Nanobody mutants against an HCP-like protein

The target was an HCP-like protein from Glomeraceae fungi, possibly a single domain of it. The site was a helical surface rich in aromatic side chains, with an acidic patch alongside.

Target sequence: MASYSENISYYSSLIGYFYQHGIGCEIDGNKALEIFSDYAENGDNVSQYHLGNCYHNGGFNIKQDYNMAIEWYLKSSEGGNIKAMYKLGYCCDHGCGVTKDEKKAFELYLKSAEGGYKHAIKNVGVRYFNGQGTLKDENKAFEWHLRAAKKGHSTSQYFVANHYFYLDEEIAFYWVRKAAINGNIDAQFELAEYYLNNSINKDEKKAFKWYLRLANNYEYRAIYSVAKCYRDGIGIDKNLELSAIWFKKYIGEKDSFALNDFLNCSGYYSL

Starting nanobody: QVQLVESGGGLVQPGRSLRLSCAASGYIFDSALWAWYRQAPGKQRELVASIFMYGYTNYADSVKGRFTISRDNGKNTVYLQMNSLKPEDTAVYYCNVPFLNYWGQGTQVTVSS

All structures and binding changes described here were predicted by computation, and none was measured. Residues are numbered sequentially along each chain, not by an antibody scheme.

Initially, the nanobody's CDR2 lay against target Phe159 and its neighbours, CDR1 reached from Tyr166 to Asp186 and Arg221, and CDR3 covered Phe165 and Glu190. Each mutant was made from, and compared with, the best design so far, called the incumbent. Mutated residues are always the nanobody's, and their contact partners are the target's.

1. Methionine went in place of Phe52 (CDR2), which had touched Phe159 and Asn162, and glycine in place of Leu100 (CDR3), which had rested on Glu193. Predicted affinity rose, and this mutant became the incumbent. Met52 kept both partners and added His163, while Gly100 only grazed Glu193 and Asn197. A flexible chain may have fitted better at 52, although neither mutation was tested alone.

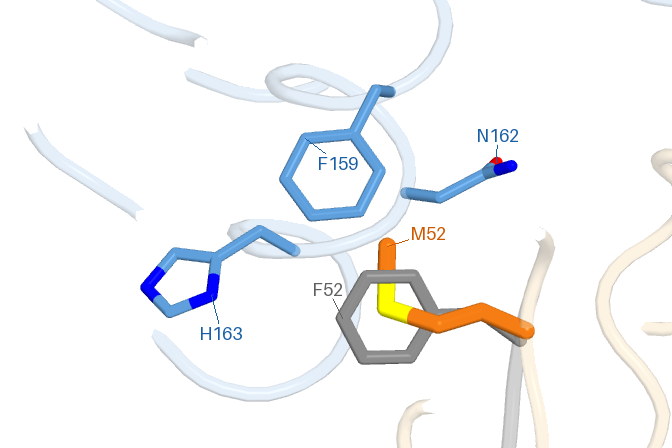
Methionine in place of Phe52, with the old side chain gray, the new one orange, and target Phe159, Asn162 and His163 blue. Here and below, any dashes link polar atoms that lie close in one sampled model; a bond that most other predictions lack is treated as absent in the text.

2. This mutant had valine in place of Phe29 (CDR1), glutamine in place of Met52 and leucine in place of Phe99 (CDR3). Phe29 had contacted Tyr158, Asp186 and Glu190; Met52, Phe159, Asn162 and His163; and Phe99, a patch including Phe165, Val176 and Glu190. The modelled interaction got stronger, and all three were carried forward. Val29 lay against Asp186, Phe189 and Glu190, Gln52 hydrogen-bonded to the Phe159 backbone, and Leu99 kept Phe165 and Glu190. Nanobody Ser31 gained a backbone hydrogen bond to Asp186, suggesting that CDR1 had settled closer.

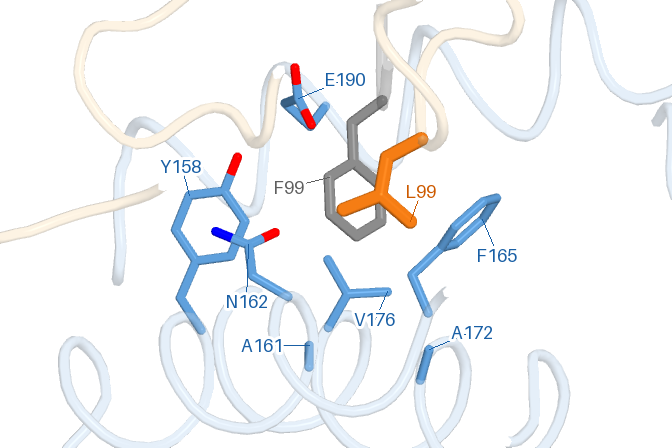
Leucine in place of Phe99, near target Phe165, Val176 and Glu190.

3. Asparagine was put in place of Val29, glycine in place of Ser50 and phenylalanine in place of Tyr56. Val29 had touched Asp186, Phe189 and Glu190; in CDR2, Ser50 had brushed Tyr166 and Tyr56 had met Phe129 and Phe159. Predicted affinity fell sharply. Asn29 hydrogen-bonded to Glu190 but left Phe189, and nanobody Ser31 lost its backbone bond to Asp186. Phe56 kept both aromatic partners. A loosened CDR1 or the missing hydroxyl at 56 could have been responsible.

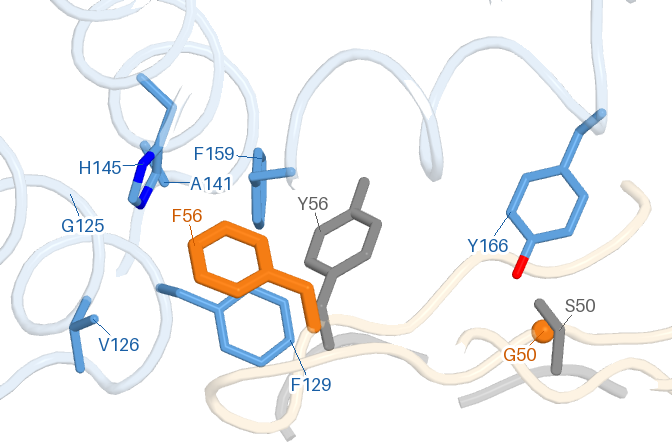
Phenylalanine in place of Tyr56 and glycine in place of Ser50, with target Phe129, His145, Phe159 and Tyr166.

4. Glutamine in place of Val29, which had sat against Phe189 and the acidic patch, accompanied serine in place of Gly55 (CDR2), which had skimmed Phe129. The pair was predicted to be very harmful. No reliable binding geometry emerged, so contacts could not explain the loss.

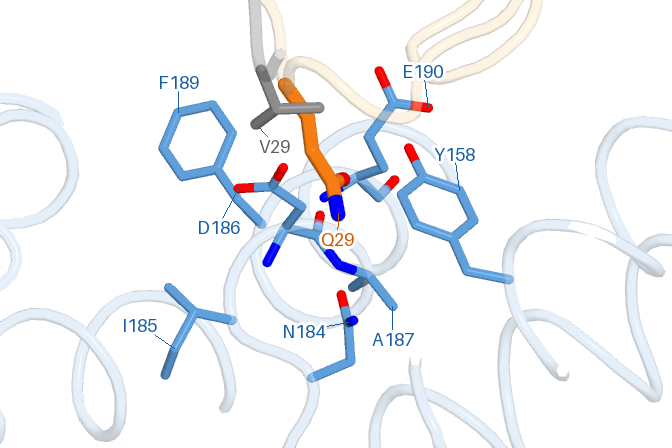
Glutamine in place of Val29, overlaid on the incumbent's pose beside target Asp186, Phe189 and Glu190.

5. The mutations were phenylalanine in place of Val29, leucine in place of Met53 (CDR2) and arginine in place of Pro98 (CDR3). Val29 had touched Asp186, Phe189 and Glu190; Met53, Tyr158 and Phe159; and Pro98, Phe165 and Tyr166. The modelled interaction got much weaker. Arg98 formed a salt bridge with Glu190, but the nanobody shifted, Leu53 scarcely reached the target, and Ser31 lost its backbone bond to Asp186. The new charge pair apparently could not offset the disturbed packing.

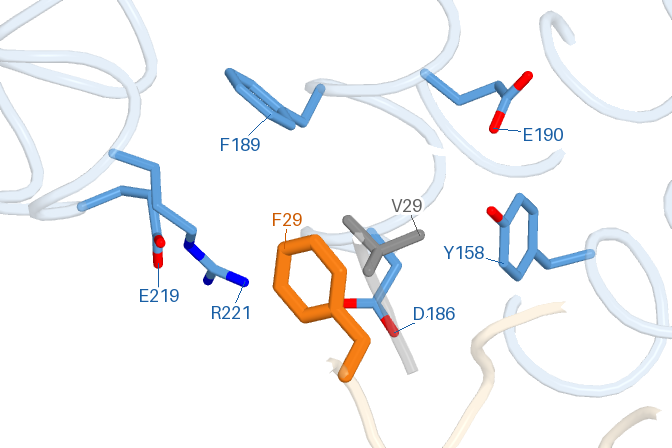
Phenylalanine in place of Val29, with target Asp186, Phe189, Glu190 and Arg221.

6. Arginine went in place of Ser31 (CDR1), which had touched Tyr158 and hydrogen-bonded to Asn162 and Asp186, and histidine in place of Tyr54 (CDR2), which had lain against Val126, His145 and Phe159. Predicted affinity was far lower, and the nanobody could not be placed with confidence. Arginine may have been too large for the serine's niche, despite the neighbouring acid.

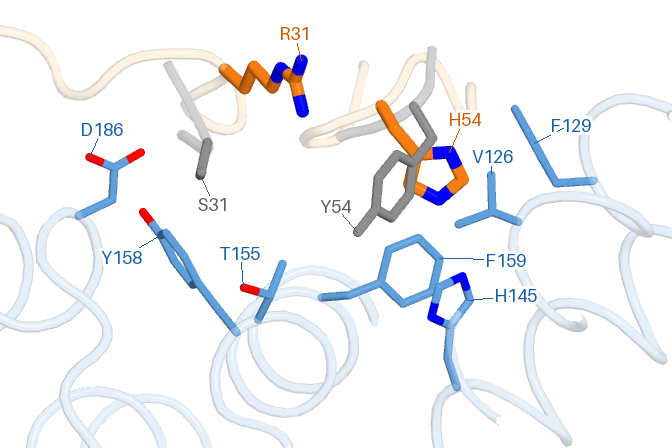
Histidine in place of Tyr54 and arginine in place of Ser31, overlaid on the incumbent's pose near target His145, Phe159 and Asp186.

7. Leucine in place of Val29 enlarged a side chain facing Asp186, Phe189 and Glu190, while phenylalanine in place of Tyr54 took the hydroxyl off a ring touching Val126, His145 and Phe159. Predicted affinity fell steeply. Both mutations were chemically conservative, and without a dependable structure the cause stayed unresolved.

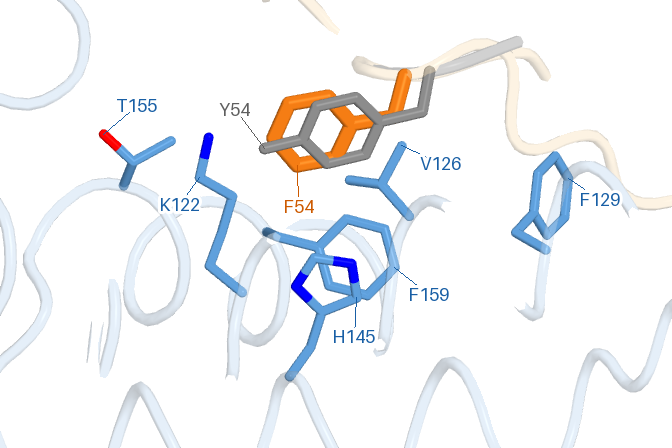
Phenylalanine in place of Tyr54, with target Lys122, Val126, His145 and Phe159.

8. Leucine was put in place of both Ala32 (CDR1), which had lightly touched Tyr158, Asn162 and Glu190, and Gly100, whose backbone had hydrogen-bonded to Asn197. This was predicted to be strongly harmful, and no trustworthy complex resulted. Because the starting design had accommodated Leu100, crowding at 32 seemed the likelier cause.

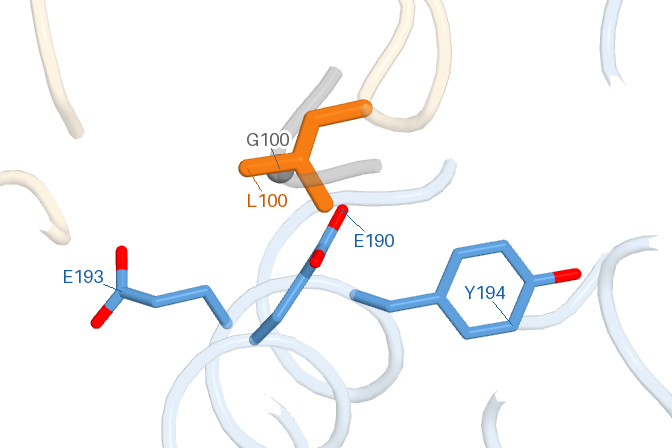
Leucine in place of Gly100, near target Glu190, Glu193 and Tyr194.

9. This mutant carried leucine in place of Tyr27 (CDR1), which had leaned on Phe189 and Arg221, and arginine in place of Tyr54, the partner of Val126, His145 and Phe159. The modelled interaction became far weaker, with no well-defined binding mode. Losing flat rings against these largely aromatic patches was a plausible reason.

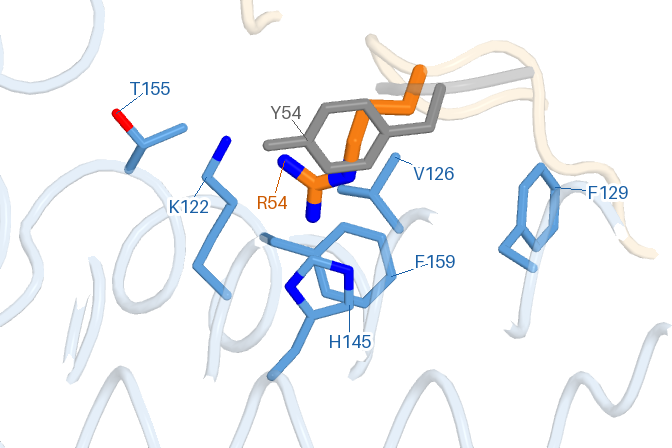
Arginine in place of Tyr54, overlaid on the incumbent's pose beside target Lys122, Val126, His145 and Phe159.

10. Histidine went in place of Met53, which had contacted Tyr158 and Phe159, and tyrosine in place of Leu99, which had contacted Phe165 and Glu190. Predicted affinity was much lower. His53 held no lasting contact, Tyr99 merely grazed Glu193, and nanobody Ser31 lost its backbone bonds to Asn162 and Asp186. The disturbance seemed to reach all three loops.

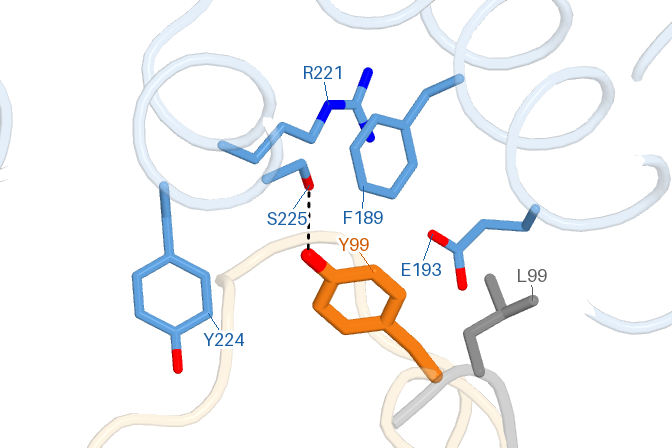
Tyrosine in place of Leu99, with the incumbent overlaid on the mutant's pose near target Phe189, Glu193 and Arg221.

11. Arginine in place of Ser31, the hydrogen-bond partner of Asn162 and Asp186, was paired with methionine in place of Leu33 (CDR1), which had touched Asn162, Phe165 and Tyr166. Predicted affinity fell a long way, leaving the geometry uncertain. The parallel with mutant 6 cast suspicion on Arg31 without isolating it.

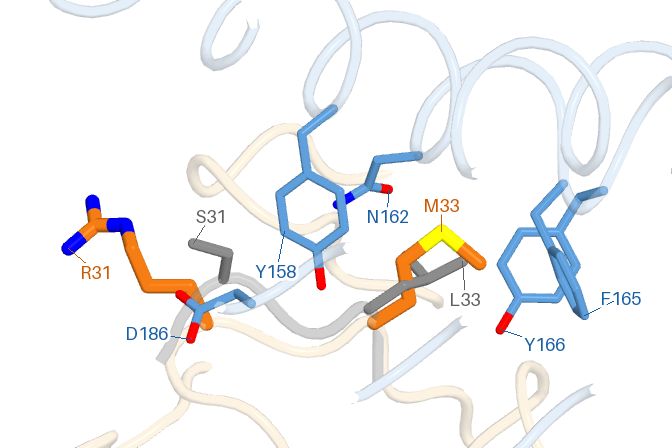
Methionine in place of Leu33 and arginine in place of Ser31, with target Asn162, Phe165, Tyr166 and Asp186.

12. Phenylalanine was put in place of Tyr27, valine in place of Met53 and glutamine in place of Tyr56. Tyr27 had met Phe189 and Arg221, while Met53 and Tyr56 had shared Phe159 and touched Tyr158 and Phe129, respectively. The combination was predicted to be very harmful. No credible arrangement was found, but shortening 53 and removing the ring at 56 may have stripped packing from target Phe159.

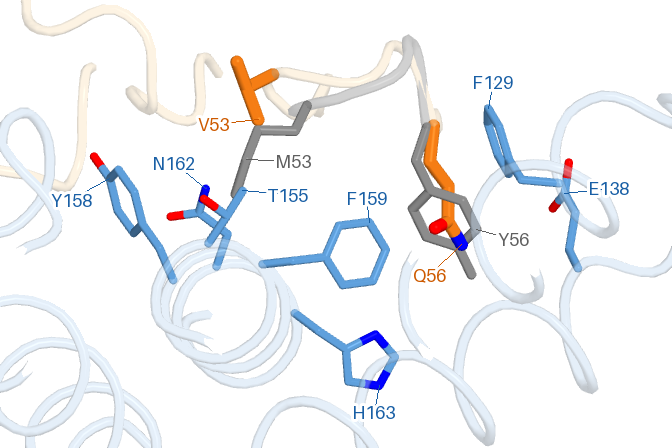
Glutamine in place of Tyr56 and valine in place of Met53, overlaid on the incumbent's pose near target Phe129, Tyr158 and Phe159.

13. Tryptophan went in place of Tyr27, which had rested on Phe189 and Arg221, and tyrosine in place of Leu99, which had touched Phe165 and Glu190. Predicted affinity rose, making this the incumbent. Trp27 kept the same partners. Tyr99 added Val176, Tyr194 and a hydrogen bond to Asn162, and nanobody Ser31 gained a backbone bond to Tyr158. A ring with a polar tip probably suited this mixed pocket, though tryptophan's broader face may also have helped. In hindsight, His53 was the likelier problem in mutant 10.

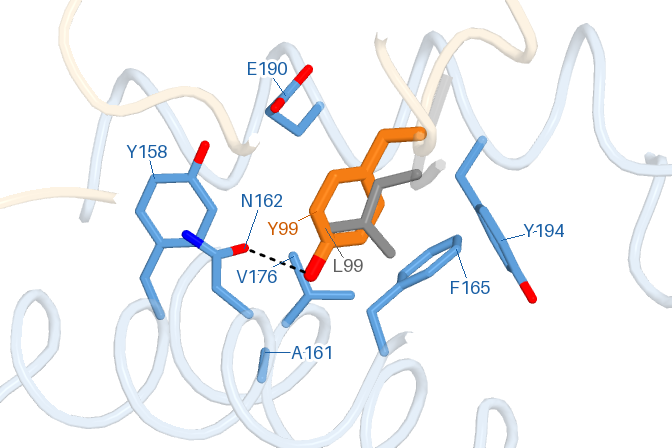
Tyrosine in place of Leu99, among target Asn162, Phe165, Val176, Glu190 and Tyr194.

14. The mutations were lysine in place of Met53, histidine in place of Tyr56 and phenylalanine in place of Tyr99. Met53 had touched Tyr158 and Phe159. Besides packing, Tyr56 had hydrogen-bonded to His145 and the Gly125 backbone, and Tyr99 to Asn162. The modelled interaction got much weaker, and the complex could not be modelled reliably. Removing both hydroxyls and bringing a charge to a nonpolar contact could each have contributed.

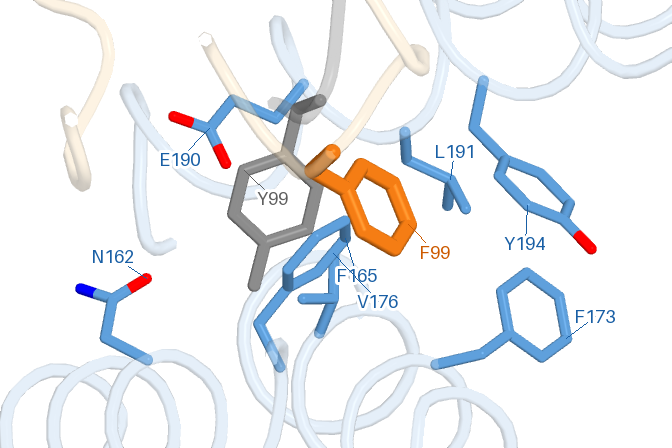
Phenylalanine in place of Tyr99, with target Asn162, Phe165, Val176 and Tyr194.

15. Glycine went in place of Gln52, which had bonded to the Phe159 backbone and touched Asn162, and isoleucine in place of Pro98, which had lain on Phe165 and Tyr166. Predicted affinity was far lower. Ile98 kept both partners, but Gly52 made no stable contact, and nanobody Ser31 lost its backbone bonds to Tyr158 and Asp186. Losing the glutamine's anchorage or the proline's rigidity may have loosened the fit.

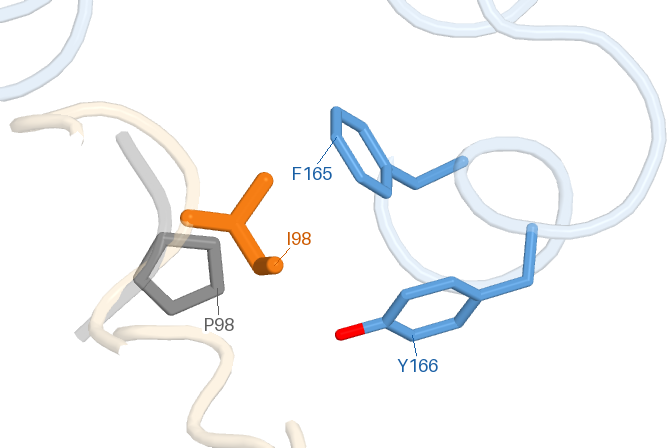
Isoleucine in place of Pro98, beside target Phe165 and Tyr166.

The best design overall was mutant 13, with a confidently modelled interface and much higher predicted affinity than the start. It carried Trp27, Val29, Gln52, Tyr99 and Gly100, accumulated through mutants 1, 2 and 13.

Final nanobody: QVQLVESGGGLVQPGRSLRLSCAASGWIVDSALWAWYRQAPGKQRELVASIQMYGYTNYADSVKGRFTISRDNGKNTVYLQMNSLKPEDTAVYYCNVPYGNYWGQGTQVTVSS

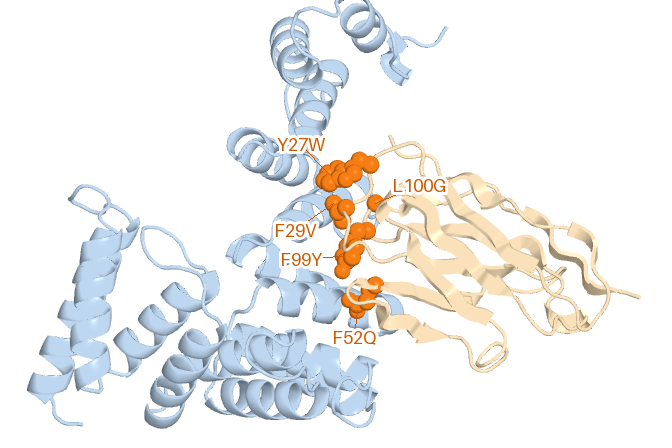
The whole final complex, with the target pale blue, the nanobody pale orange and side chains that differ from the start as orange spheres.

Because mutations always came in groups, preferences at single positions remained inferences. In CDR1, the predictions favored a large aromatic at 27 against target Phe189 and Arg221, compact valine at 29, a small hydrogen-bonding serine at 31 beside target Asp186, and leucine at 33. In CDR2, they favored surrounding target Phe159 with a backbone-bonding glutamine at 52, flexible nonpolar methionine at 53 and tyrosines at 54 and 56. In CDR3, they favored proline at 98 and tyrosine at 99 against target Phe165, followed by glycine. They disfavored combinations that put bulk at 31 or 32, made 29 polar, replaced Met53, Tyr54 or Tyr56, or brought arginine to the acidic patch at the expense of fit.